User: Which surface of this bacterial HPA2-like acetyltransferase does my 64-residue minibinder cover?

Target: MQVKKFSEAELVALLENPNNPIFVFELEGQVVGHLFCELSTATGDVLEPVKTLFIDDLCVANSARSQKIGEQLYEFALSYAKEQGCHNLTLDVWADNAGAVRFYERQGMKPQKFRMEQIIE

Starting binder: QPPRRPLRVPVDNGDGTLSPATSSNPADEPRILMIRAVKSEKDEEAKRIGEELFRRLLDFINNQ

Modelled complex:
Amino acid sequence: MQVKKFSEAELVALLENPNNPIFVFELEGQVVGHLFCELSTATGDVLEPVKTLFIDDLCVANSARSQKIGEQLYEFALSYAKEQGCHNLTLDVWADNAGAVRFYERQGMKPQKFRMEQIIE
Amino acid sequence: QPPRRPLRVPVDNGDGTLSPATSSNPADEPRILMIRAVKSEKDEEAKRIGEELFRRLLDFINNQ
Repeated sequence: MQVKKFSEAELVALLENPNNPIFVFELEGQVVGHLFCELSTATGDVLEPVKTLFIDDLCVANSARSQKIGEQLYEFALSYAKEQGCHNLTLDVWADNAGAVRFYERQGMKPQKFRMEQIIE
Repeated sequence: QPPRRPLRVPVDNGDGTLSPATSSNPADEPRILMIRAVKSEKDEEAKRIGEELFRRLLDFINNQ
């Protein structure tokens, strides 16, 4: 999984939007993981708007890698989504990233949709 | 269906930090903290705390 990087300016811009909550996992005074989210509400021709918490990035330091930290960040995201009145919690994962797929399936996630491709050889 | 492990809902301290939902010994307790926009803080101490946490996050991103 490629780690998403943010410039200082991009991070400031995210923090100014209340729909882009950012959380860090701190252990013994050090940041060892983070959780970047987006709150959104689907609108349009729907009778009832659908509110979603999207996990843009969930990251744990290699030096502190543990399923417990990632699991705790996920469980926090789920609890936060419930507190915010979200209908669901979603994220994107590359299909060939079997480790990430297994991790999120263990948490109870199921595929919502598939992006299909055929490579032009 | 097994009961889900209770999640710690962060406690808003009013100074730009969030604490775990349960009271605990802070010396060794892991914490999940919400990063808040520094420019929206009116309290100078809260602003300084937020700037520190923002810098820690930025350092993490750049060193991972």

Advisor: A binder strand pairs with the target strand spanning Ile22 to Glu26, while a binder helix covers target Leu11, Val12, Leu15 and His34. Binder loops reach toward target Phe76. Every structure and outcome here is computed; nothing is measured.

User: Binder Arg5 has no steady target contact. Is binding impaired by Arg5His?

Advisor: No, predicted binding is preserved. Histidine finds no steady partner from this loop either, and the start remains the working design.

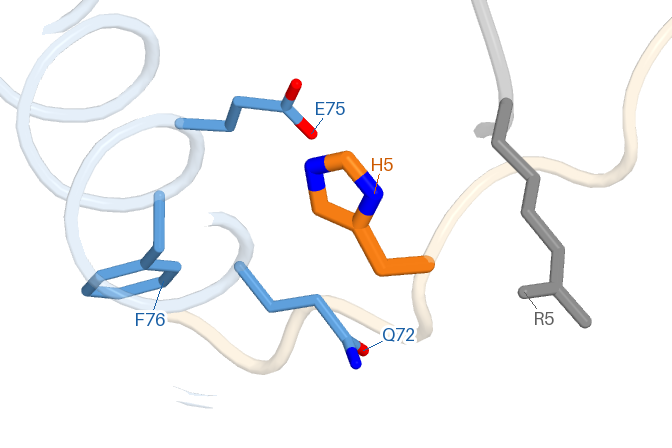
Arg5His near target Gln72, Glu75 and Phe76, with the old side chain gray, the new one orange and target residues blue. Here and below, any dashes link polar atoms that lie close in one sampled model; the discussion ignores those that don't recur across predictions.

User: Binder Ile35, on the strand, touches target Leu15, Ile22 and Val24. What would you anticipate from Ile35Thr?

Advisor: A predicted decline, with no reliable pose. Threonine probably puts a hydroxyl where these greasy neighbours favor hydrocarbon.

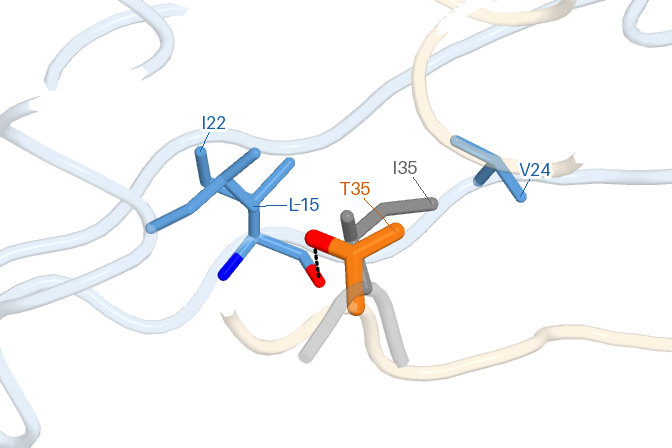
Ile35Thr beside target Leu15, Ile22 and Val24.

User: Binder Glu29, in a loop, grazes target Glu26. Could you help me understand how Glu29Arg affects recognition?

Advisor: Predicted recognition improves. Arginine takes over the salt bridge to target Glu26 from binder Arg31, and likely relieves repulsion between acids. It joins the working design.

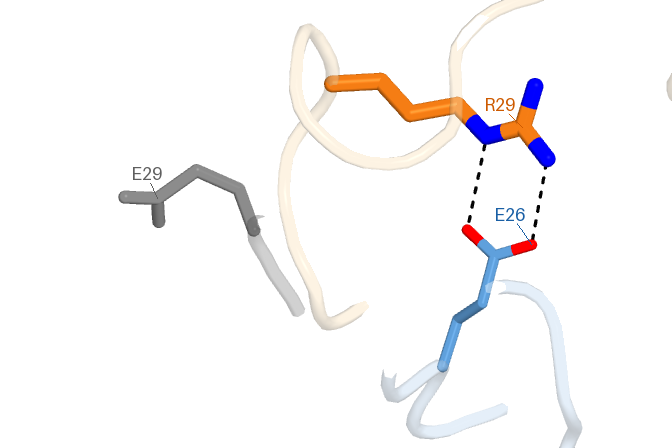
Glu29Arg beside target Glu26.

User: Binder Asp12 touches target Phe76, binder Leu18 has no steady partner, and binder Met34 meets target Phe23 and Tyr80. Your call on Asp12Tyr, Leu18Phe and Met34Trp: keep, cut or indifferent?

Advisor: Keep; predicted binding improves greatly. Both new loop rings rest against target Phe76, and the strand's tryptophan against Phe23, though binder Arg29 loses its salt bridge. Aromatic packing plausibly suits this patch. All three enter the working design, their contributions unseparated.

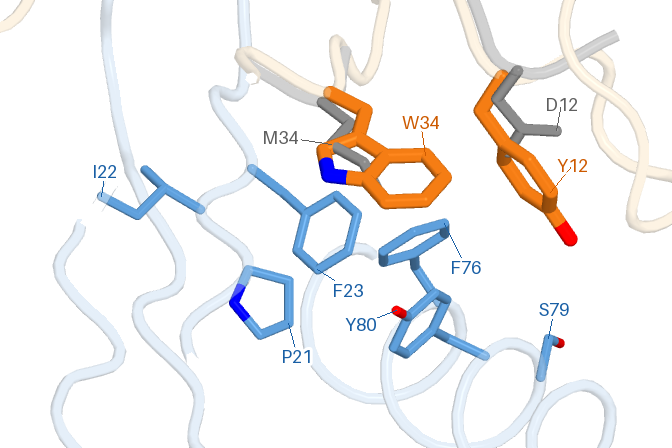
Met34Trp and Asp12Tyr with target Phe23, Phe76 and Tyr80.

User: Binder Ile35 touches target Leu15 and Ile22; binder Leu57, on the helix, touches target Leu11, Val24 and His34. Is binding impaired by Ile35Val with Leu57Arg?

Advisor: Yes, severely in the prediction, and no dependable pose emerges. Burying a charge while trimming a hydrophobic side chain could explain it.

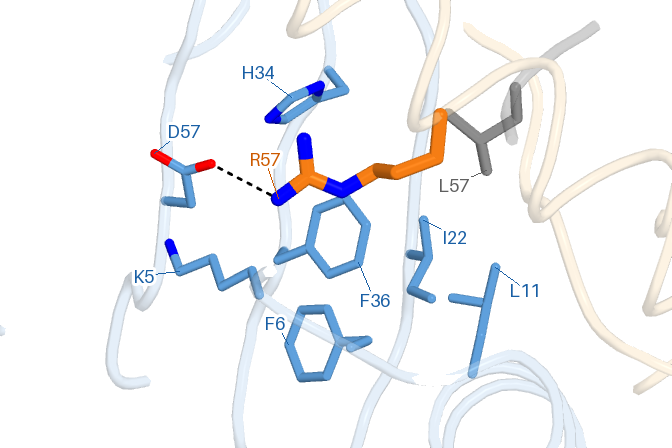
Leu57Arg among target Leu11, Ile22, His34 and Phe36.

User: Binder Val11 lacks steady contacts, while binder Phe54 lies against target Glu8, Leu11, Val12 and Leu15. What would you expect from Val11Ile with Phe54Tyr?

Advisor: A predicted improvement. Tyrosine retains that helix-to-helix packing and adds a hydrogen bond to target Glu8. Isoleucine makes no steady contact, so the hydroxyl is a plausible, unisolated cause. The working design takes both.

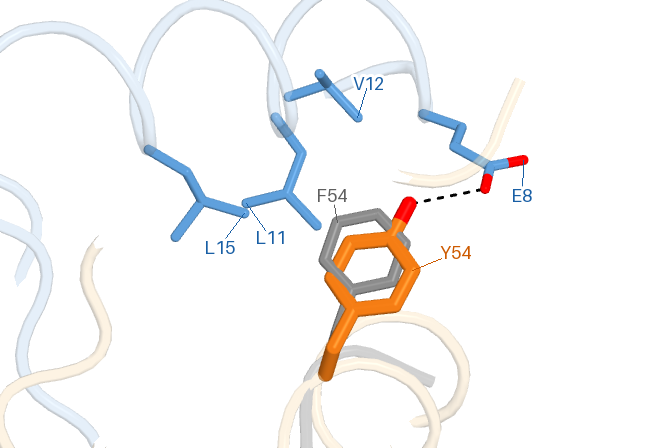
Phe54Tyr against target Glu8, Leu11, Val12 and Leu15.

User: Binder Ala37 touches target Leu15 and Glu16, binder Leu53 meets target Val24, and binder Arg56 forms a salt bridge with target Glu26. How do Ala37Ser, Leu53Tyr and Arg56Gln affect recognition?

Advisor: Modelled recognition suffers badly. Serine loses target Leu15, tyrosine hydrogen-bonds to Glu26, and glutamine bonds to the target backbone at Gly29 and Val31. These polar contacts apparently cannot repay the lost packing and charge pairing.

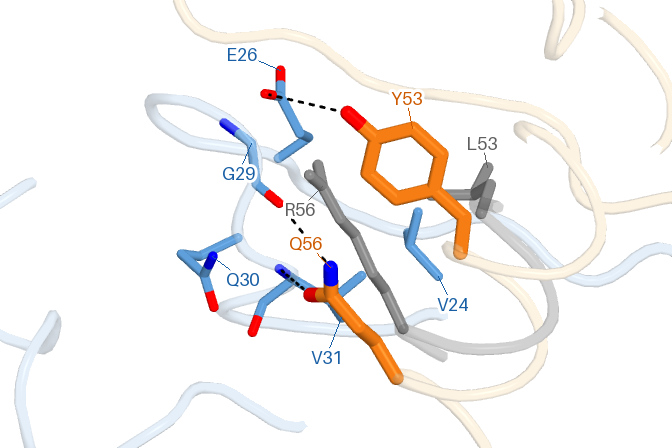
Arg56Gln and Leu53Tyr near target Val24, Glu26, Gly29 and Val31.

User: Binder Arg5 now touches target Glu16, while binder Ile35 and Tyr54 share target Leu15. Keep, cut or indifferent on Arg5Lys, Ile35Leu and Tyr54Leu?

Advisor: Cut; predicted binding worsens sharply. Lysine has no steady partner, binder Leu35 loses packing against target Ile22, and binder Leu54 retains only target Leu11. Thinner hydrophobic coverage and the missing hydrogen bond to target Glu8 probably contribute.

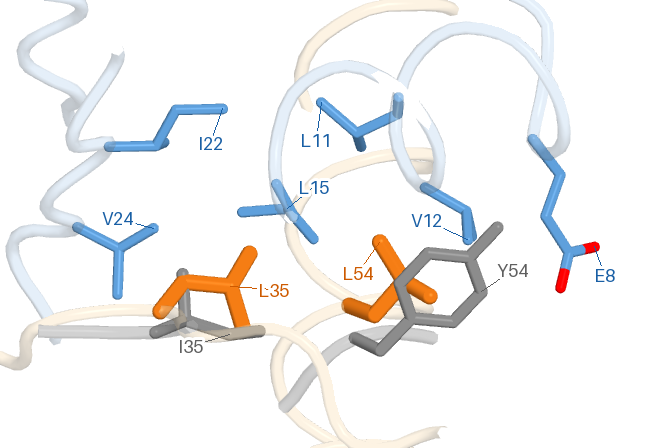
Tyr54Leu and Ile35Leu with target Glu8, Leu11, Leu15 and Ile22.

User: Binder Pro2 skims target Glu8 and Val12; binder Ile32 rests on target Phe25 and Phe76. Do Pro2Ala and Ile32Tyr impair binding?

Advisor: Yes, predicted binding falls steeply, leaving the pose uncertain. Tyrosine may be too bulky for this strand position, although losing proline could also matter.

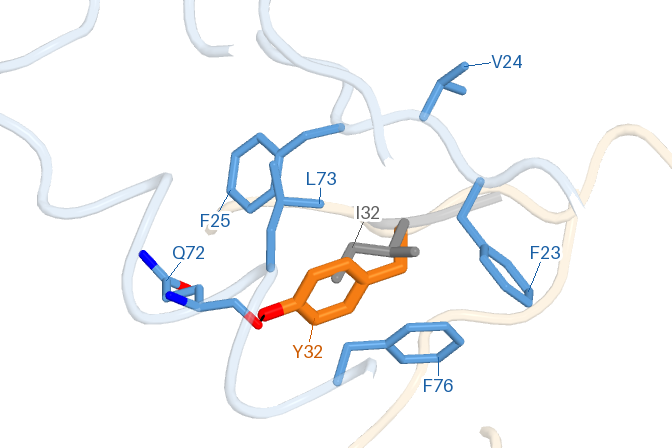
Ile32Tyr among target Phe25, Leu73 and Phe76.

User: Binder Arg31 pairs with target Glu26 through backbone and charge, and binder Leu57 covers target Leu11, Val24 and His34. What do you anticipate from Arg31Tyr with Leu57Thr?

Advisor: A large predicted decline, without a trustworthy pose. Removing the positive charge and shortening a hydrophobic anchor may both hurt.

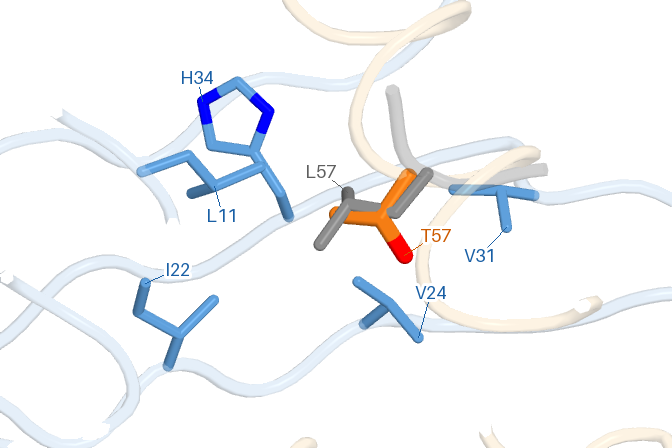
Leu57Thr near target Leu11, Val24 and His34.

User: Binder Trp34 sits against target Phe23 and Tyr80. I wonder what Trp34Asn does to recognition.

Advisor: Predicted recognition suffers greatly, and the binder has no convincing placement. A small polar amide probably cannot replace a broad ring against these aromatics.

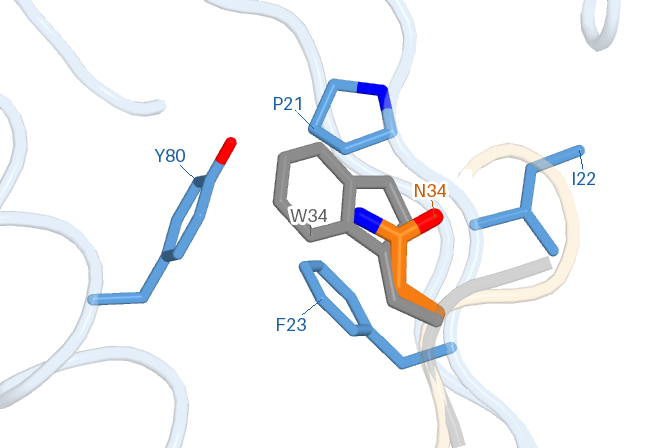
Trp34Asn beside target Phe23 and Tyr80.

User: Binder Ala37 nestles against target Leu15 and Glu16. What is your call on Ala37Gly?

Advisor: Cut; computed binding is much worse. The backbone hydrogen bond to target Leu15 survives, but the packing disappears. The methyl likely fills space and steadies this loop.

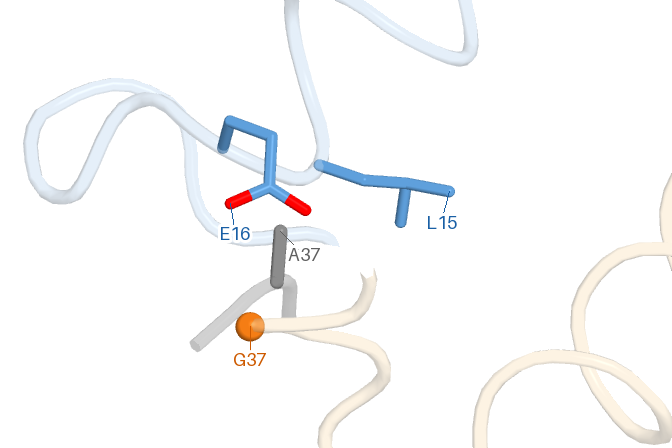
Ala37Gly beside target Leu15 and Glu16.

User: Returning to binder Trp34, against target Phe23 and Tyr80, is binding impaired by Trp34Leu?

Advisor: Yes, heavily, by prediction. Leucine touches target Pro21 and Phe23 but misses Tyr80. Alongside the asparagine result, this suggests that a large ring matters beyond hydrophobicity alone.

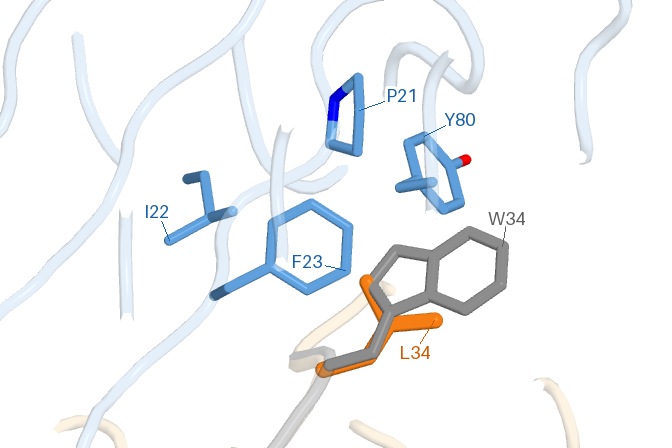
Trp34Leu with target Pro21, Phe23 and Tyr80.

User: Binder Ile35 touches target Leu15 and Ile22, binder Tyr54 hydrogen-bonds to target Glu8, and binder Arg55 has no steady partner. What would you expect from Ile35Leu, Tyr54Phe and Arg55Gln?

Advisor: A steep predicted decline. Leucine and phenylalanine keep the same packing partners, but the hydrogen bond to target Glu8 goes, and glutamine only brushes that residue. The missing hydroxyl, altered branching or lost charge may contribute; the contacts hardly explain so large a drop.

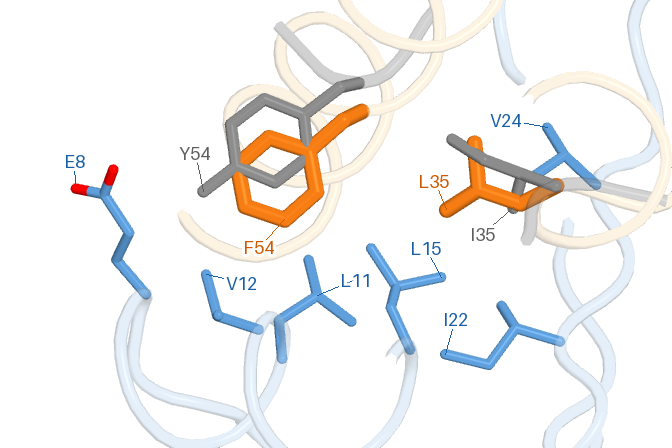
Tyr54Phe and Ile35Leu with target Glu8, Leu15 and Ile22.

User: Binder Arg5 touches target Glu16, binder Asp28 grazes target Glu28, and binder Ile61 meets target Phe6 and Leu11. How does recognition respond to Arg5Tyr, Asp28Lys and Ile61Phe?

Advisor: It is predicted to suffer badly. Tyrosine keeps target Glu16, lysine finds no steady partner, and phenylalanine adds target His34 and Phe36. Binder Ala27 loses its backbone bond to target Gly29, so the fit may shift, but the cause is unclear.

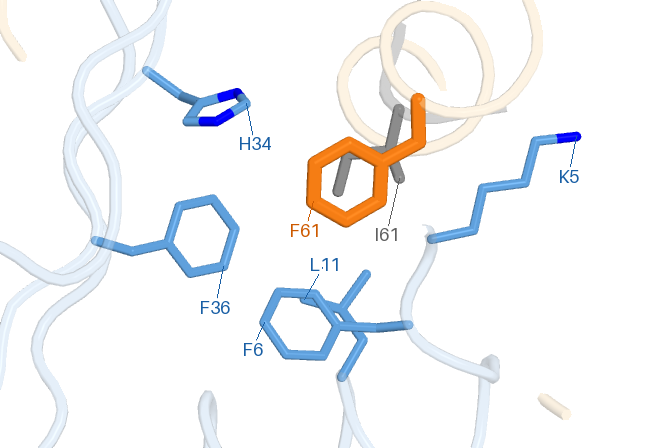
Ile61Phe among target Phe6, Leu11, His34 and Phe36.

User: Binder Leu57 lies among target Leu11, Val24 and His34. Keep, cut or indifferent on Leu57Ala?

Advisor: Cut; predicted binding worsens greatly. Alanine only skims target Val24 and Val31, probably leaving a cavity. A need for nonpolar bulk also fits the designs with arginine and threonine here.

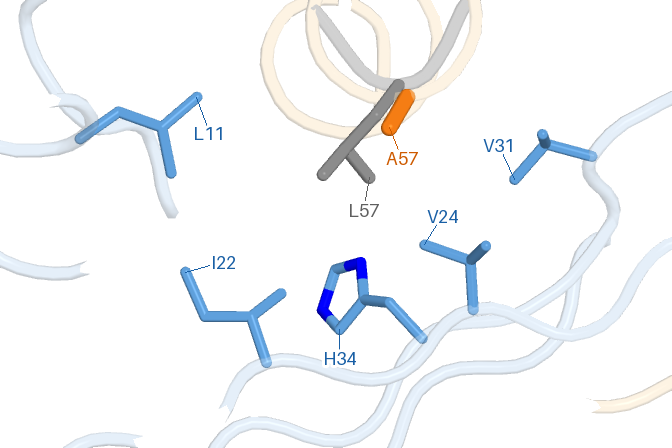
Leu57Ala near target Leu11, Val24, Val31 and His34.

User: Binder Leu7 brushes target Leu15, binder Leu33 meets target Val24 and Glu26, and binder Phe60 covers target Val31 through His34, Cys59 and Ala61. Do Leu7Trp, Leu33Arg and Phe60Trp impair binding?

Advisor: Yes, the predicted loss is large, with no reliable pose. Tryptophan might overfill phenylalanine's site, but no mutation can be blamed alone.

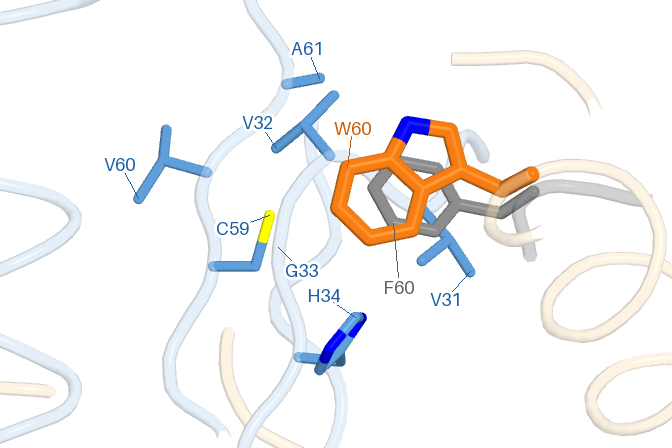
Phe60Trp against target Val31, His34, Cys59 and Ala61.

User: Binder Arg31 pairs with target Glu26, binder Ile32 touches target Phe25 and Phe76, and binder Leu53 meets target Val24. What do you anticipate from Arg31Ala, Ile32Val and Leu53Phe?

Advisor: A large predicted decline, with the placement unresolved. A lost salt bridge, looser strand packing and crowding at the helix are all possible reasons.

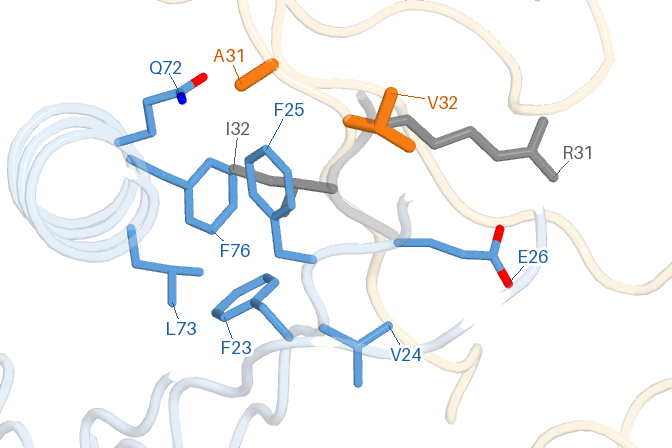
Ile32Val and Arg31Ala with target Phe25, Glu26 and Phe76.

User: Which design comes out best?

Advisor: The working design with Asp12Tyr, Leu18Phe, Met34Trp, Glu29Arg, Val11Ile and Phe54Tyr. It has a confidently modelled interface and is predicted to bind far better than the start.

Final binder: QPPRRPLRVPIYNGDGTFSPATSSNPADRPRILWIRAVKSEKDEEAKRIGEELYRRLLDFINNQ

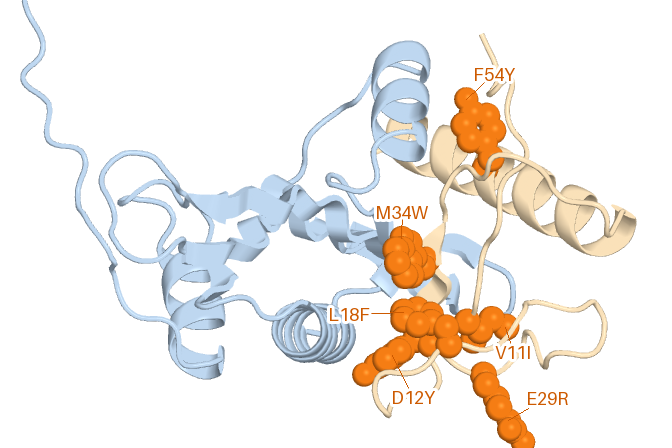
The final complex, with the target pale blue, the binder pale orange and side chains that differ from the start as orange spheres.

User: What does this target want from a binder?

Advisor: The predictions favor a strand whose backbone pairs with target Ile22, Val24 and Glu26, carrying isoleucines at binder positions 32 and 35 and a broad ring at 34. Single mutations most clearly support binder Trp34, Ile35, the small methyl of Ala37 and the nonpolar bulk of Leu57.

Combined mutations suggest aromatics at binder positions 12 and 18 for target Phe76, tyrosine at 54 for target Glu8, and, less certainly, phenylalanine at 60. Near target Glu26, the predictions favor positive charge, as in binder Arg29, Arg31 and Arg56.

They disfavor shrinking the hydrophobic anchors or making them polar. Designs with larger rings at binder positions 32, 53, 60 or 61 also fare poorly, though always alongside other mutations.